The target is a nuclear transport factor 2 family protein from Hyphomicrobiales.

Target sequence: MSRNYEAIREHYAGNDRGDLDAMLAPVTGQTVWREMEGSAYPGTYVGRGDIIAGVFQKIGTDWENYRFTLDRLIDGGDTIVAIGTYSGTFKKTGKAMSARVVHVWDMEDGHAARFEQFADTRMMEKATR

Starting binder sequence: NDDDEELSDEELKEDHKEFLKLVKKQMRVVLEDFFDESKVDKLVKQAVKIAKKYVKKNPKKKLKGQRLRIAQGLMAKFDKEIKKARKKKGLKN

Backbone model:
Amino acid sequence: MSRNYEAIREHYAGNDRGDLDAMLAPVTGQTVWREMEGSAYPGTYVGRGDIIAGVFQKIGTDWENYRFTLDRLIDGGDTIVAIGTYSGTFKKTGKAMSARVVHVWDMEDGHAARFEQFADTRMMEKATR
Amino acid sequence: NDDDEELSDEELKEDHKEFLKLVKKQMRVVLEDFFDESKVDKLVKQAVKIAKKYVKKNPKKKLKGQRLRIAQGLMAKFDKEIKKARKKKGLKN
Repeated sequence: MSRNYEAIREHYAGNDRGDLDAMLAPVTGQTVWREMEGSAYPGTYVGRGDIIAGVFQKIGTDWENYRFTLDRLIDGGDTIVAIGTYSGTFKKTGKAMSARVVHVWDMEDGHAARFEQFADTRMMEKATR
Repeated sequence: NDDDEELSDEELKEDHKEFLKLVKKQMRVVLEDFFDESKVDKLVKQAVKIAKKYVKKNPKKKLKGQRLRIAQGLMAKFDKEIKKARKKKGLKN
């Protein structure tokens, strides 16, 4: 498996155990992070602070027990593709969510140049109603 | 197994200490992108104070496995100041 594959595998493992350093290790100030249009927090975020504030802090505000469960990690060398499932409970409605997700990581010089999320936006949206 | 682990009172105290460390680290990472060192230090102290209040109100709550998500939710209180700072820096849009 490539060094990029191992780095992204550790990112997800770090996130599962709440290890901020491992979660952020592939992310730099230049990383372009795209949340899919139609998802909960759509848009483009650049750099660690923007990503944390625009995506992760909002997830923490709105959802209880939110988790990405990694099912498959595909080693494309400079492109790493993660397939898995988002789950959690939307706090305002109490409804559970389960949505299939693909993440595409474009790697350059040992870090993520780009991240793009593709998600079952209908399943995510249904929990919010 | 790991997510369902029951914690003793001493393990809960350590769990909460690790949570406070995580809040401090995360908010320094976030705020350093937008503010000078003096302001970052001030705001990080405020963030830790909020987190301390949270664990005092929830003394028996196991945070392990959820520390990062909970820290991120609590720190959304700083979103207005970050939004203002992004605008001042002329960040796109």

Every structure and every effect on binding described here was predicted by computer, not measured.

The first variant changed the binder's glutamine 72 to threonine and arginine 86 to histidine, both in helix 3. Gln72 had rested against the target's Phe56 and Gln57, while Arg86 formed a salt bridge with target Asp50. The pair was predicted to impair binding severely, and the binder could no longer be placed with confidence. Threonine is short and histidine mostly uncharged, so either contact may have failed.

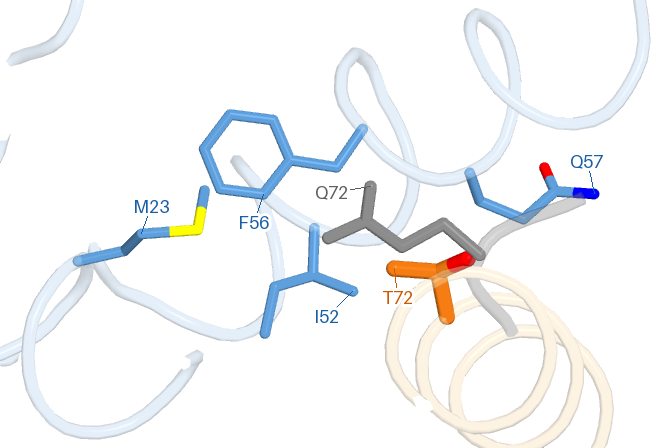
Glutamine 72 to threonine near target Ile52, Phe56 and Gln57, with the old side chain gray, the new one orange and target residues blue. Only one of the repeated predictions is pictured each time, with dashes for its possible hydrogen bonds; the text goes by what most predictions agree on, which may be fewer bonds.

Next, leucine 68 to proline altered a helix 3 residue lying against target Gly18 and Met23. Predicted binding was essentially unchanged, and the starting sequence remained the working design. Proline kept both contacts, and Arg69 reached target Gly60, although helix 1 lost a few interactions. Proline usually disrupts helices but was probably tolerable so near the start of one.

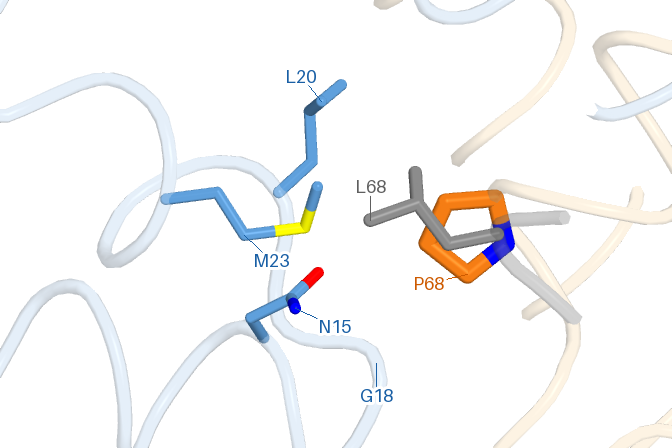
Leucine 68 to proline beside target Gly18, Leu20 and Met23.

Leucine 22 to tyrosine, in helix 1, came with glutamine 66 to leucine, in a loop. Leu22 had leaned on target Leu20, and Gln66 only grazed target Asn65. This variant underperformed in silico, with no reliable binding position. A bulky, partly polar ring may have fitted poorly against Leu20, though the loop change could also have contributed.

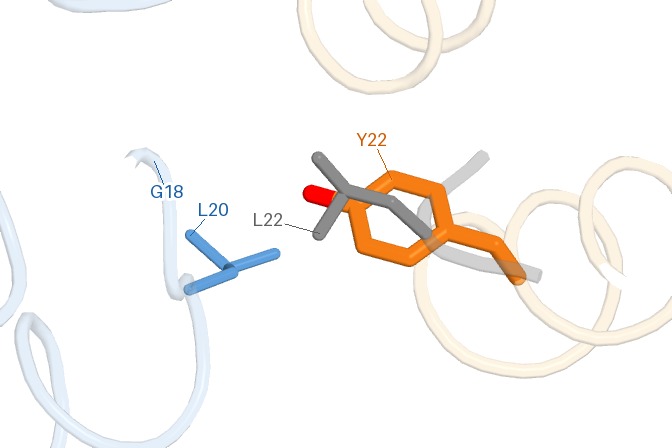
Leucine 22 to tyrosine near target Gly18 and Leu20.

Glycine 73 to leucine added a side chain where the backbone of helix 3 hydrogen-bonded to target Thr61. The variant underperformed badly in silico, and its placement became uncertain. Glycine lets a backbone approach another surface closely, and there was probably no room for leucine.

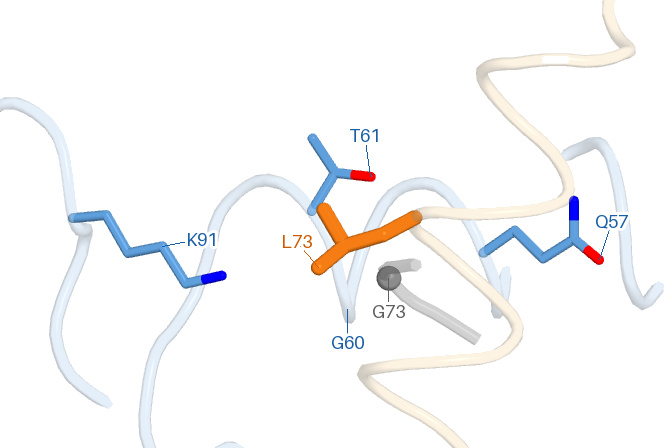
Glycine 73 to leucine, overlaid on the earlier design's pose, near target Gln57, Gly60 and Thr61.

One helical turn further on, alanine 76 to glycine removed a methyl group from a residue that just brushed target Gln57 and Thr61. This was predicted to improve binding greatly, and the variant became the working design. The contacts did not explain the gain: Gly76 touched the same residues lightly, while Lys25 and Leu68 each lost a contact. Perhaps the smaller residue let helix 3 settle more comfortably against the target's helix.

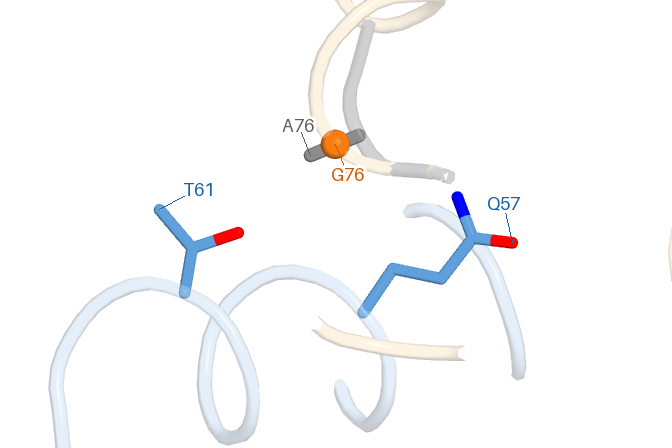
Alanine 76 to glycine facing target Gln57 and Thr61.

With Gly76 in place, arginine 69 to tryptophan replaced a helix 3 residue in slight contact with target Gly60 and Tyr66. It underperformed the working design in silico. The large ring nestled against target Met23, Phe56, Ile59 and Tyr66, and some contacts appeared elsewhere, but in helix 1 Gln26 lost touch with target Ile52, and Val30 and Asp33 no longer packed against target Gly49. Filling one hydrophobic patch may have shifted the binder away from another.

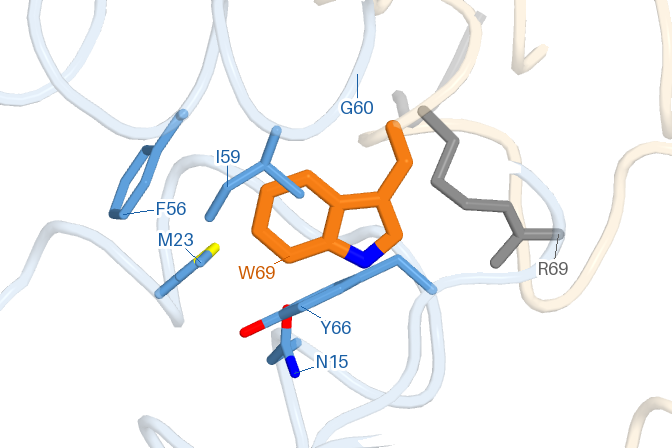
Arginine 69 to tryptophan among target Met23, Phe56, Ile59 and Tyr66.

Aspartate 79 to glutamate lengthened a helix 3 side chain that, in the working design, skimmed target Lys58. A large loss of binding was predicted. Glu79 still made only glancing contact with Lys58, and Gln66 gained contacts with target Asn65 and Tyr66, so the interface offered no clear explanation. The longer side chain may have been harder to accommodate.

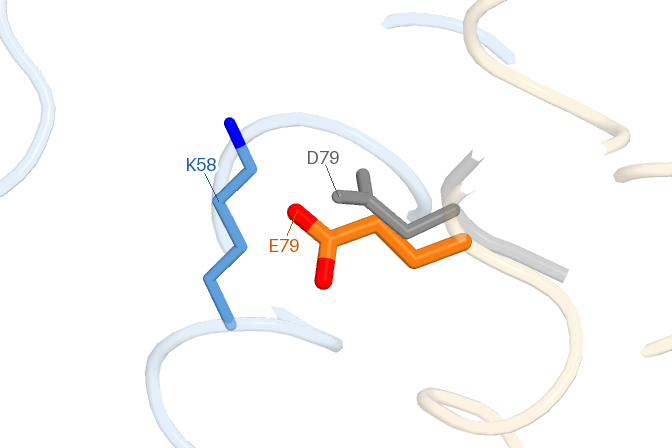
Aspartate 79 to glutamate beside target Lys58.

In helix 1, aspartate 33 to glutamate extended a residue that sat against target Gly49 and hydrogen-bonded to its backbone. The change was predicted to impair binding. Glu33 kept the packing but lost the hydrogen bond. Backbone NH groups at the start of a helix, as at Gly49, are good partners for a carboxylate, and aspartate's shorter reach probably suited this one better.

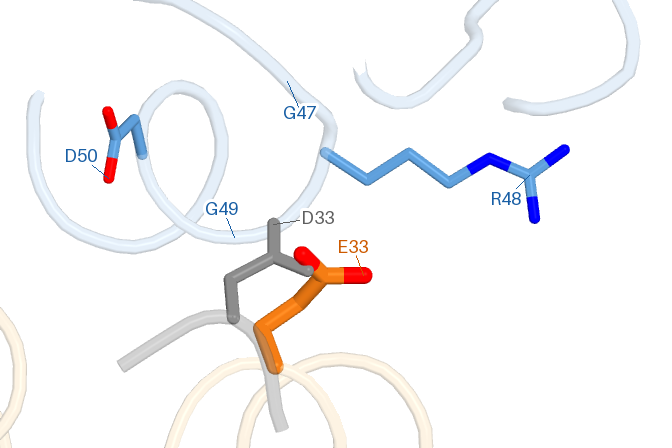
Aspartate 33 to glutamate near target Arg48, Gly49 and Asp50.

Another variant combined glutamine 66 to asparagine with arginine 69 to tryptophan. Gln66 had no persistent target contact, and Arg69 lightly touched target Gly60 and Tyr66. In silico, the combination underperformed by a wide margin. Asn66 grazed target Asn65, and Trp69 lay against target Phe56, Ile59 and Tyr66, hydrogen-bonding to the last one's backbone. Meanwhile Met75 lost its backbone hydrogen bond to target Gln57, again suggesting that the ring's contacts came at a cost elsewhere.

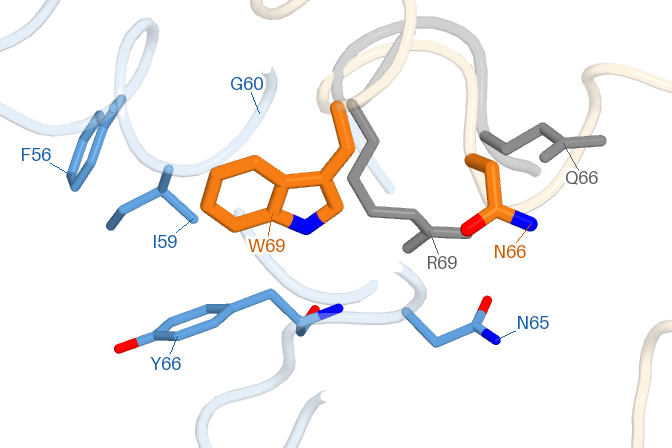
Arginine 69 to tryptophan and glutamine 66 to asparagine near target Phe56, Ile59, Asn65 and Tyr66.

Glutamine 26 to arginine was paired with glycine 73 to serine. Gln26, in helix 1, touched target Ile52 and hydrogen-bonded to target Gln57, while Gly73 made the backbone bond to target Thr61. Together they were predicted to impair binding sharply. Arg26 kept its hydrogen bond but traded Ile52 for target Leu20, and Ser73 bonded to target Lys91 instead of Thr61. Even a small side chain may have crowded position 73, although the arginine could share the blame.

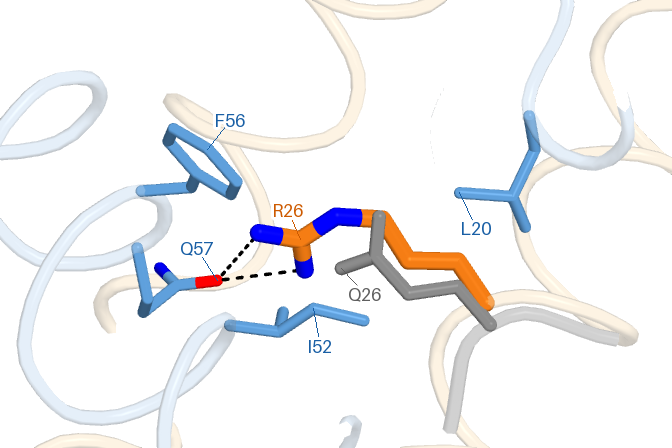
Glutamine 26 to arginine among target Leu20, Ile52, Phe56 and Gln57.

Valine 30 to isoleucine and arginine 86 to tryptophan followed. Val30, in helix 1, fitted against target Gly49 and Ile52, and Arg86 lay along target Asp50 in a salt bridge. The variant heavily underperformed in silico and yielded no dependable bound structure. Tryptophan could not replace the charge pairing, and isoleucine may have overfilled a snug site, but the two effects could not be separated.

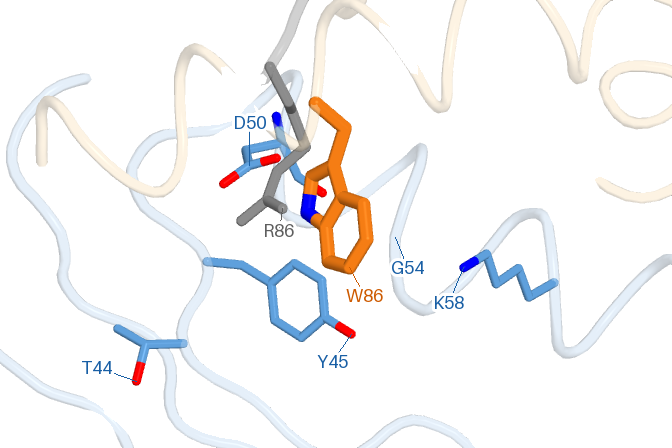
Arginine 86 to tryptophan, overlaid on the earlier design's pose, near target Tyr45, Asp50 and Lys58.

Leucine 22 to phenylalanine accompanied leucine 91 to phenylalanine. Leu22 contacted target Leu20, while Leu91, in the binder's tail, just reached target Asp50. Binding was predicted to be greatly impaired. Phe22 still met Leu20, Phe91 brushed target Val46 and Asp50, and Leu68 regained target Met23, leaving the loss unexplained by the contacts.

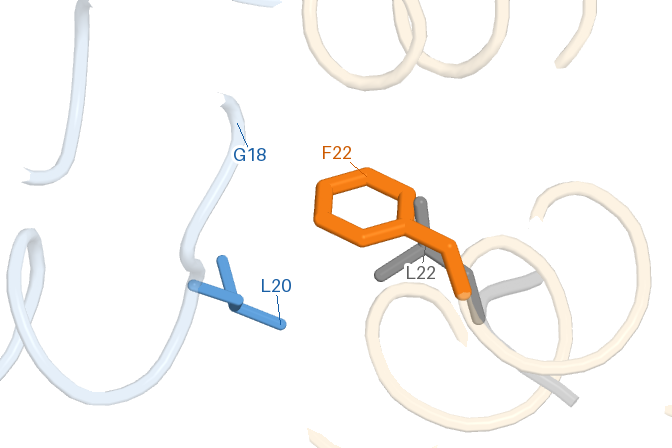
Leucine 22 to phenylalanine beside target Gly18 and Leu20.

Glutamine 26 to lysine and glutamine 72 to glutamate put charges on two neutral residues. Gln26 contacted target Ile52 and Gln57, and Gln72 contacted target Phe56 and Gln57. This variant underperformed dramatically in silico. Both new residues kept those contacts, but the bond from Gly73 to target Thr61 disappeared. Burying charges beside Ile52 and Phe56 was probably costly, since charged groups must shed tightly held water.

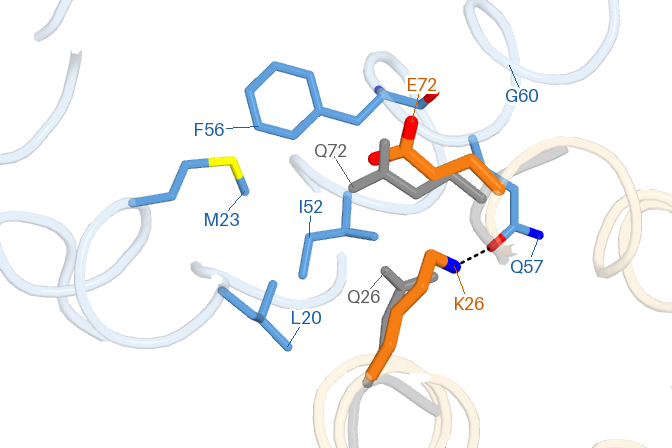
Glutamine 72 to glutamate and glutamine 26 to lysine near target Ile52, Phe56 and Gln57.

Glutamine 66 to asparagine was then combined with glutamine 72 to leucine. Gln66 made no lasting target contact, whereas Gln72 rested on target Phe56 and Gln57. The variant outperformed the working design in silico, and both changes were carried forward. Leu72 kept the same partners, Asn66 stayed clear of the target, and Val29 took over from Gln26 in touching target Ile52. A nonpolar leucine against the Phe56 ring was a plausible source of the gain, though it was not tested alone.

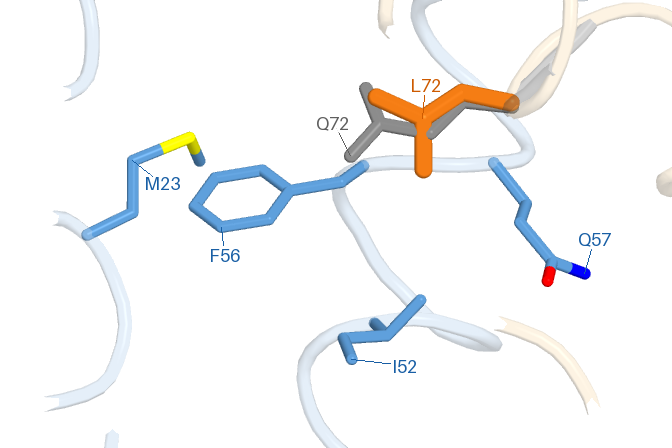
Glutamine 72 to leucine near target Met23, Ile52, Phe56 and Gln57.

Lysine 39 to leucine changed a helix 2 residue with no consistent target contact. The prediction was for strongly impaired binding. Leu39 did not engage the target either, so the contacts gave no reason. Swapping a charged residue for a greasy one may have disturbed the binder's own fold.

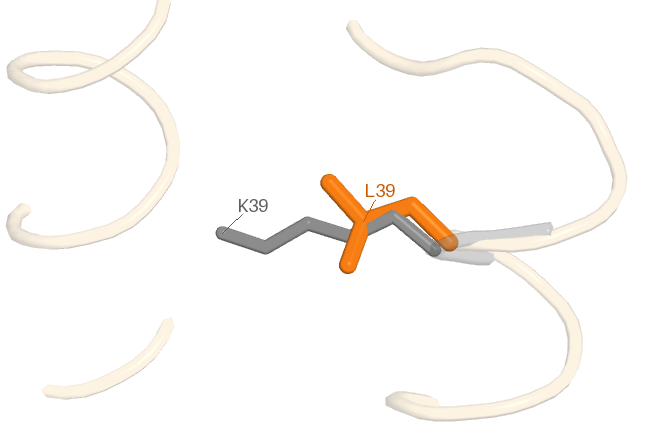
Lysine 39 to leucine, with no target residue near enough to draw.

Methionine 27 to arginine, in helix 1, was made alongside arginine 69 to glutamine. Both old residues had only faint contacts, Met27 with target Gln57 and Arg69 with target Gly60, Asn65 and Tyr66. The pair underperformed severely in silico, and no trustworthy placement emerged. Losing such light contacts hardly explained this, but Met27 may have supported the binder's core, where a charge would fit poorly.

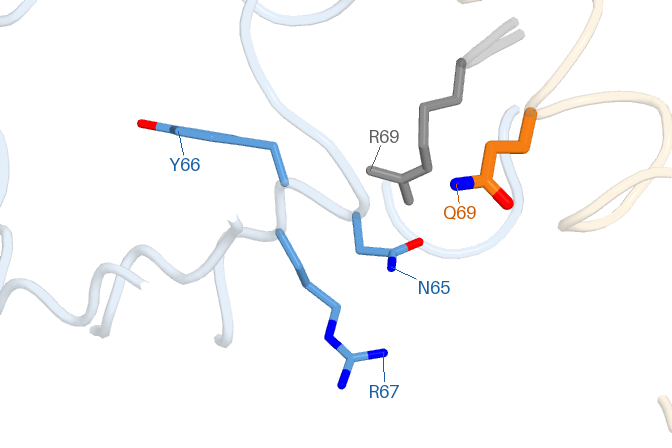
Arginine 69 to glutamine, overlaid on the earlier design's pose, near target Asn65, Tyr66 and Arg67.

Aspartate 33 to serine came with glycine 76 to serine. Asp33 packed against and hydrogen-bonded to target Gly49, and Gly76 grazed target Gln57 and Thr61. These changes were predicted to impair binding considerably. Ser33 kept the hydrogen bond without the packing, Ser76 brushed only Gln57, and Gln26 replaced Lys25 against target Leu20. Given the earlier result with alanine, restoring a side chain at 76 was a likely contributor, as was losing the carboxylate at 33.

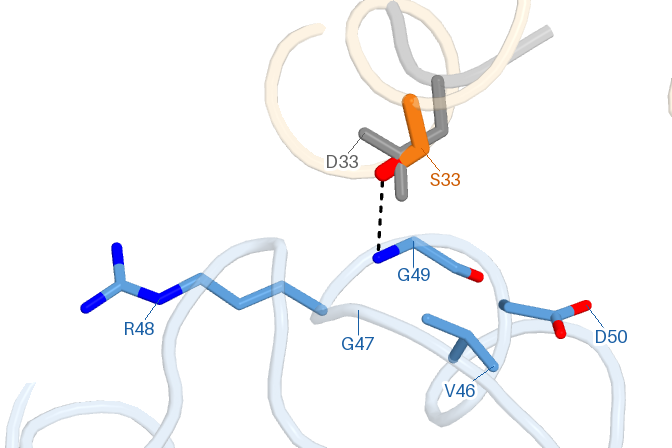
Aspartate 33 to serine near target Arg48, Gly49 and Asp50.

Aspartate 33 to glutamate returned, with aspartate 79 to histidine. Asp33 held target Gly49 as before, and Asp79 skimmed target Lys58. The variant greatly underperformed in silico. This time Glu33 lay against Gly49 and bonded to the backbones of both Gly49 and target Asp50, while His79 made no stable contact. A missing hydrogen bond therefore could not be glutamate's whole problem, and added bulk at 79 may also have hurt.

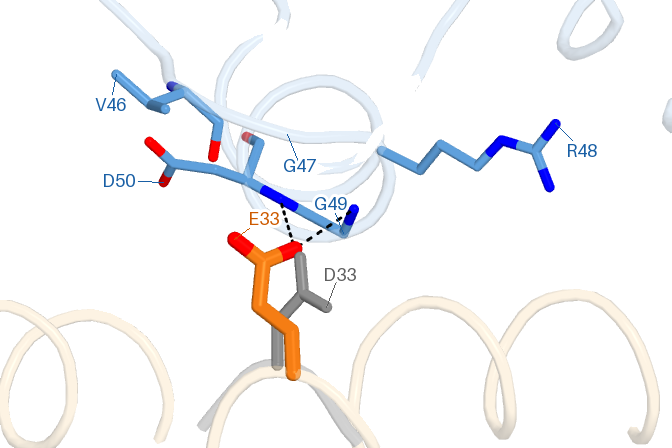
Aspartate 33 to glutamate beside target Gly47, Arg48, Gly49 and Asp50.

Glutamate 6 to aspartate was paired with aspartate 79 to glycine. Glu6, in the opening loop, had no regular target contact, and Asp79 lightly touched target Lys58. The pair was predicted to improve binding, and both changes were kept. Neither new residue maintained contact with the target. Less bulk at 79 would fit the results with glutamate and histidine, but the change at 6 could not be excluded as the cause.

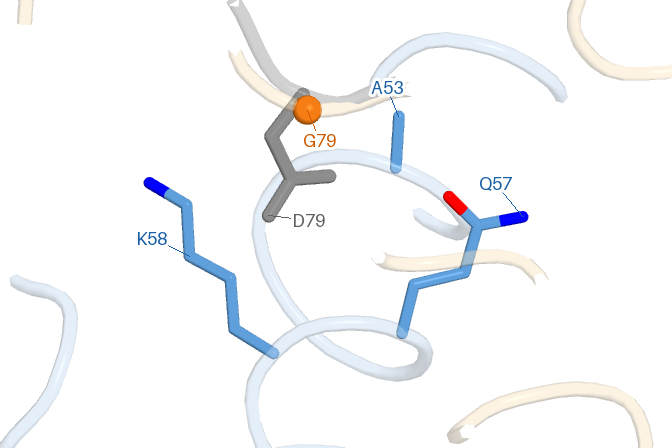
Aspartate 79 to glycine near target Ala53, Gln57 and Lys58.

That variant was the best overall. Carrying Asp6, Asn66, Leu72, Gly76 and Gly79, it far outperformed the starting design in silico, with a confidently modelled interface.

Final binder sequence: NDDDEDLSDEELKEDHKEFLKLVKKQMRVVLEDFFDESKVDKLVKQAVKIAKKYVKKNPKKKLKGNRLRIALGLMGKFGKEIKKARKKKGLKN

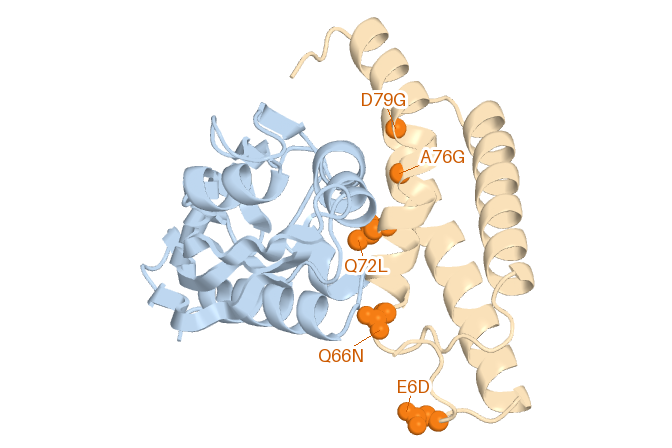
The final complex, with the target pale blue, the binder pale orange and side chains that differ from the start as orange spheres.

Overall, the predictions favored two binder helices fitted closely against the target stretch from Gly49 to Thr61. In helix 3, they favored glycine at 73, bonding through its backbone to target Thr61, and glycine at 76. In paired changes, they also favored glycine at 79 and leucine at 72, against target Phe56. Every variant that replaced Arg86, the salt-bridge partner of target Asp50, fared poorly, though each carried a second change.

In helix 1, the preferred designs kept aliphatic Leu22 against target Leu20, compact Val29 and Val30 against target Ile52, neutral Gln26 bonding to target Gln57, and short, acidic Asp33 at the backbone of target Gly49 and Asp50. Lys25 supplied a salt bridge to target Asp21.

The predictions discouraged added bulk at 73, 76 and 79, tryptophan at 69 and leucine at 39. Less certainly, they argued against aromatic rings at 22 and charges at 26 and 72. A close fit with modest side chains appeared to matter more than extra contacts.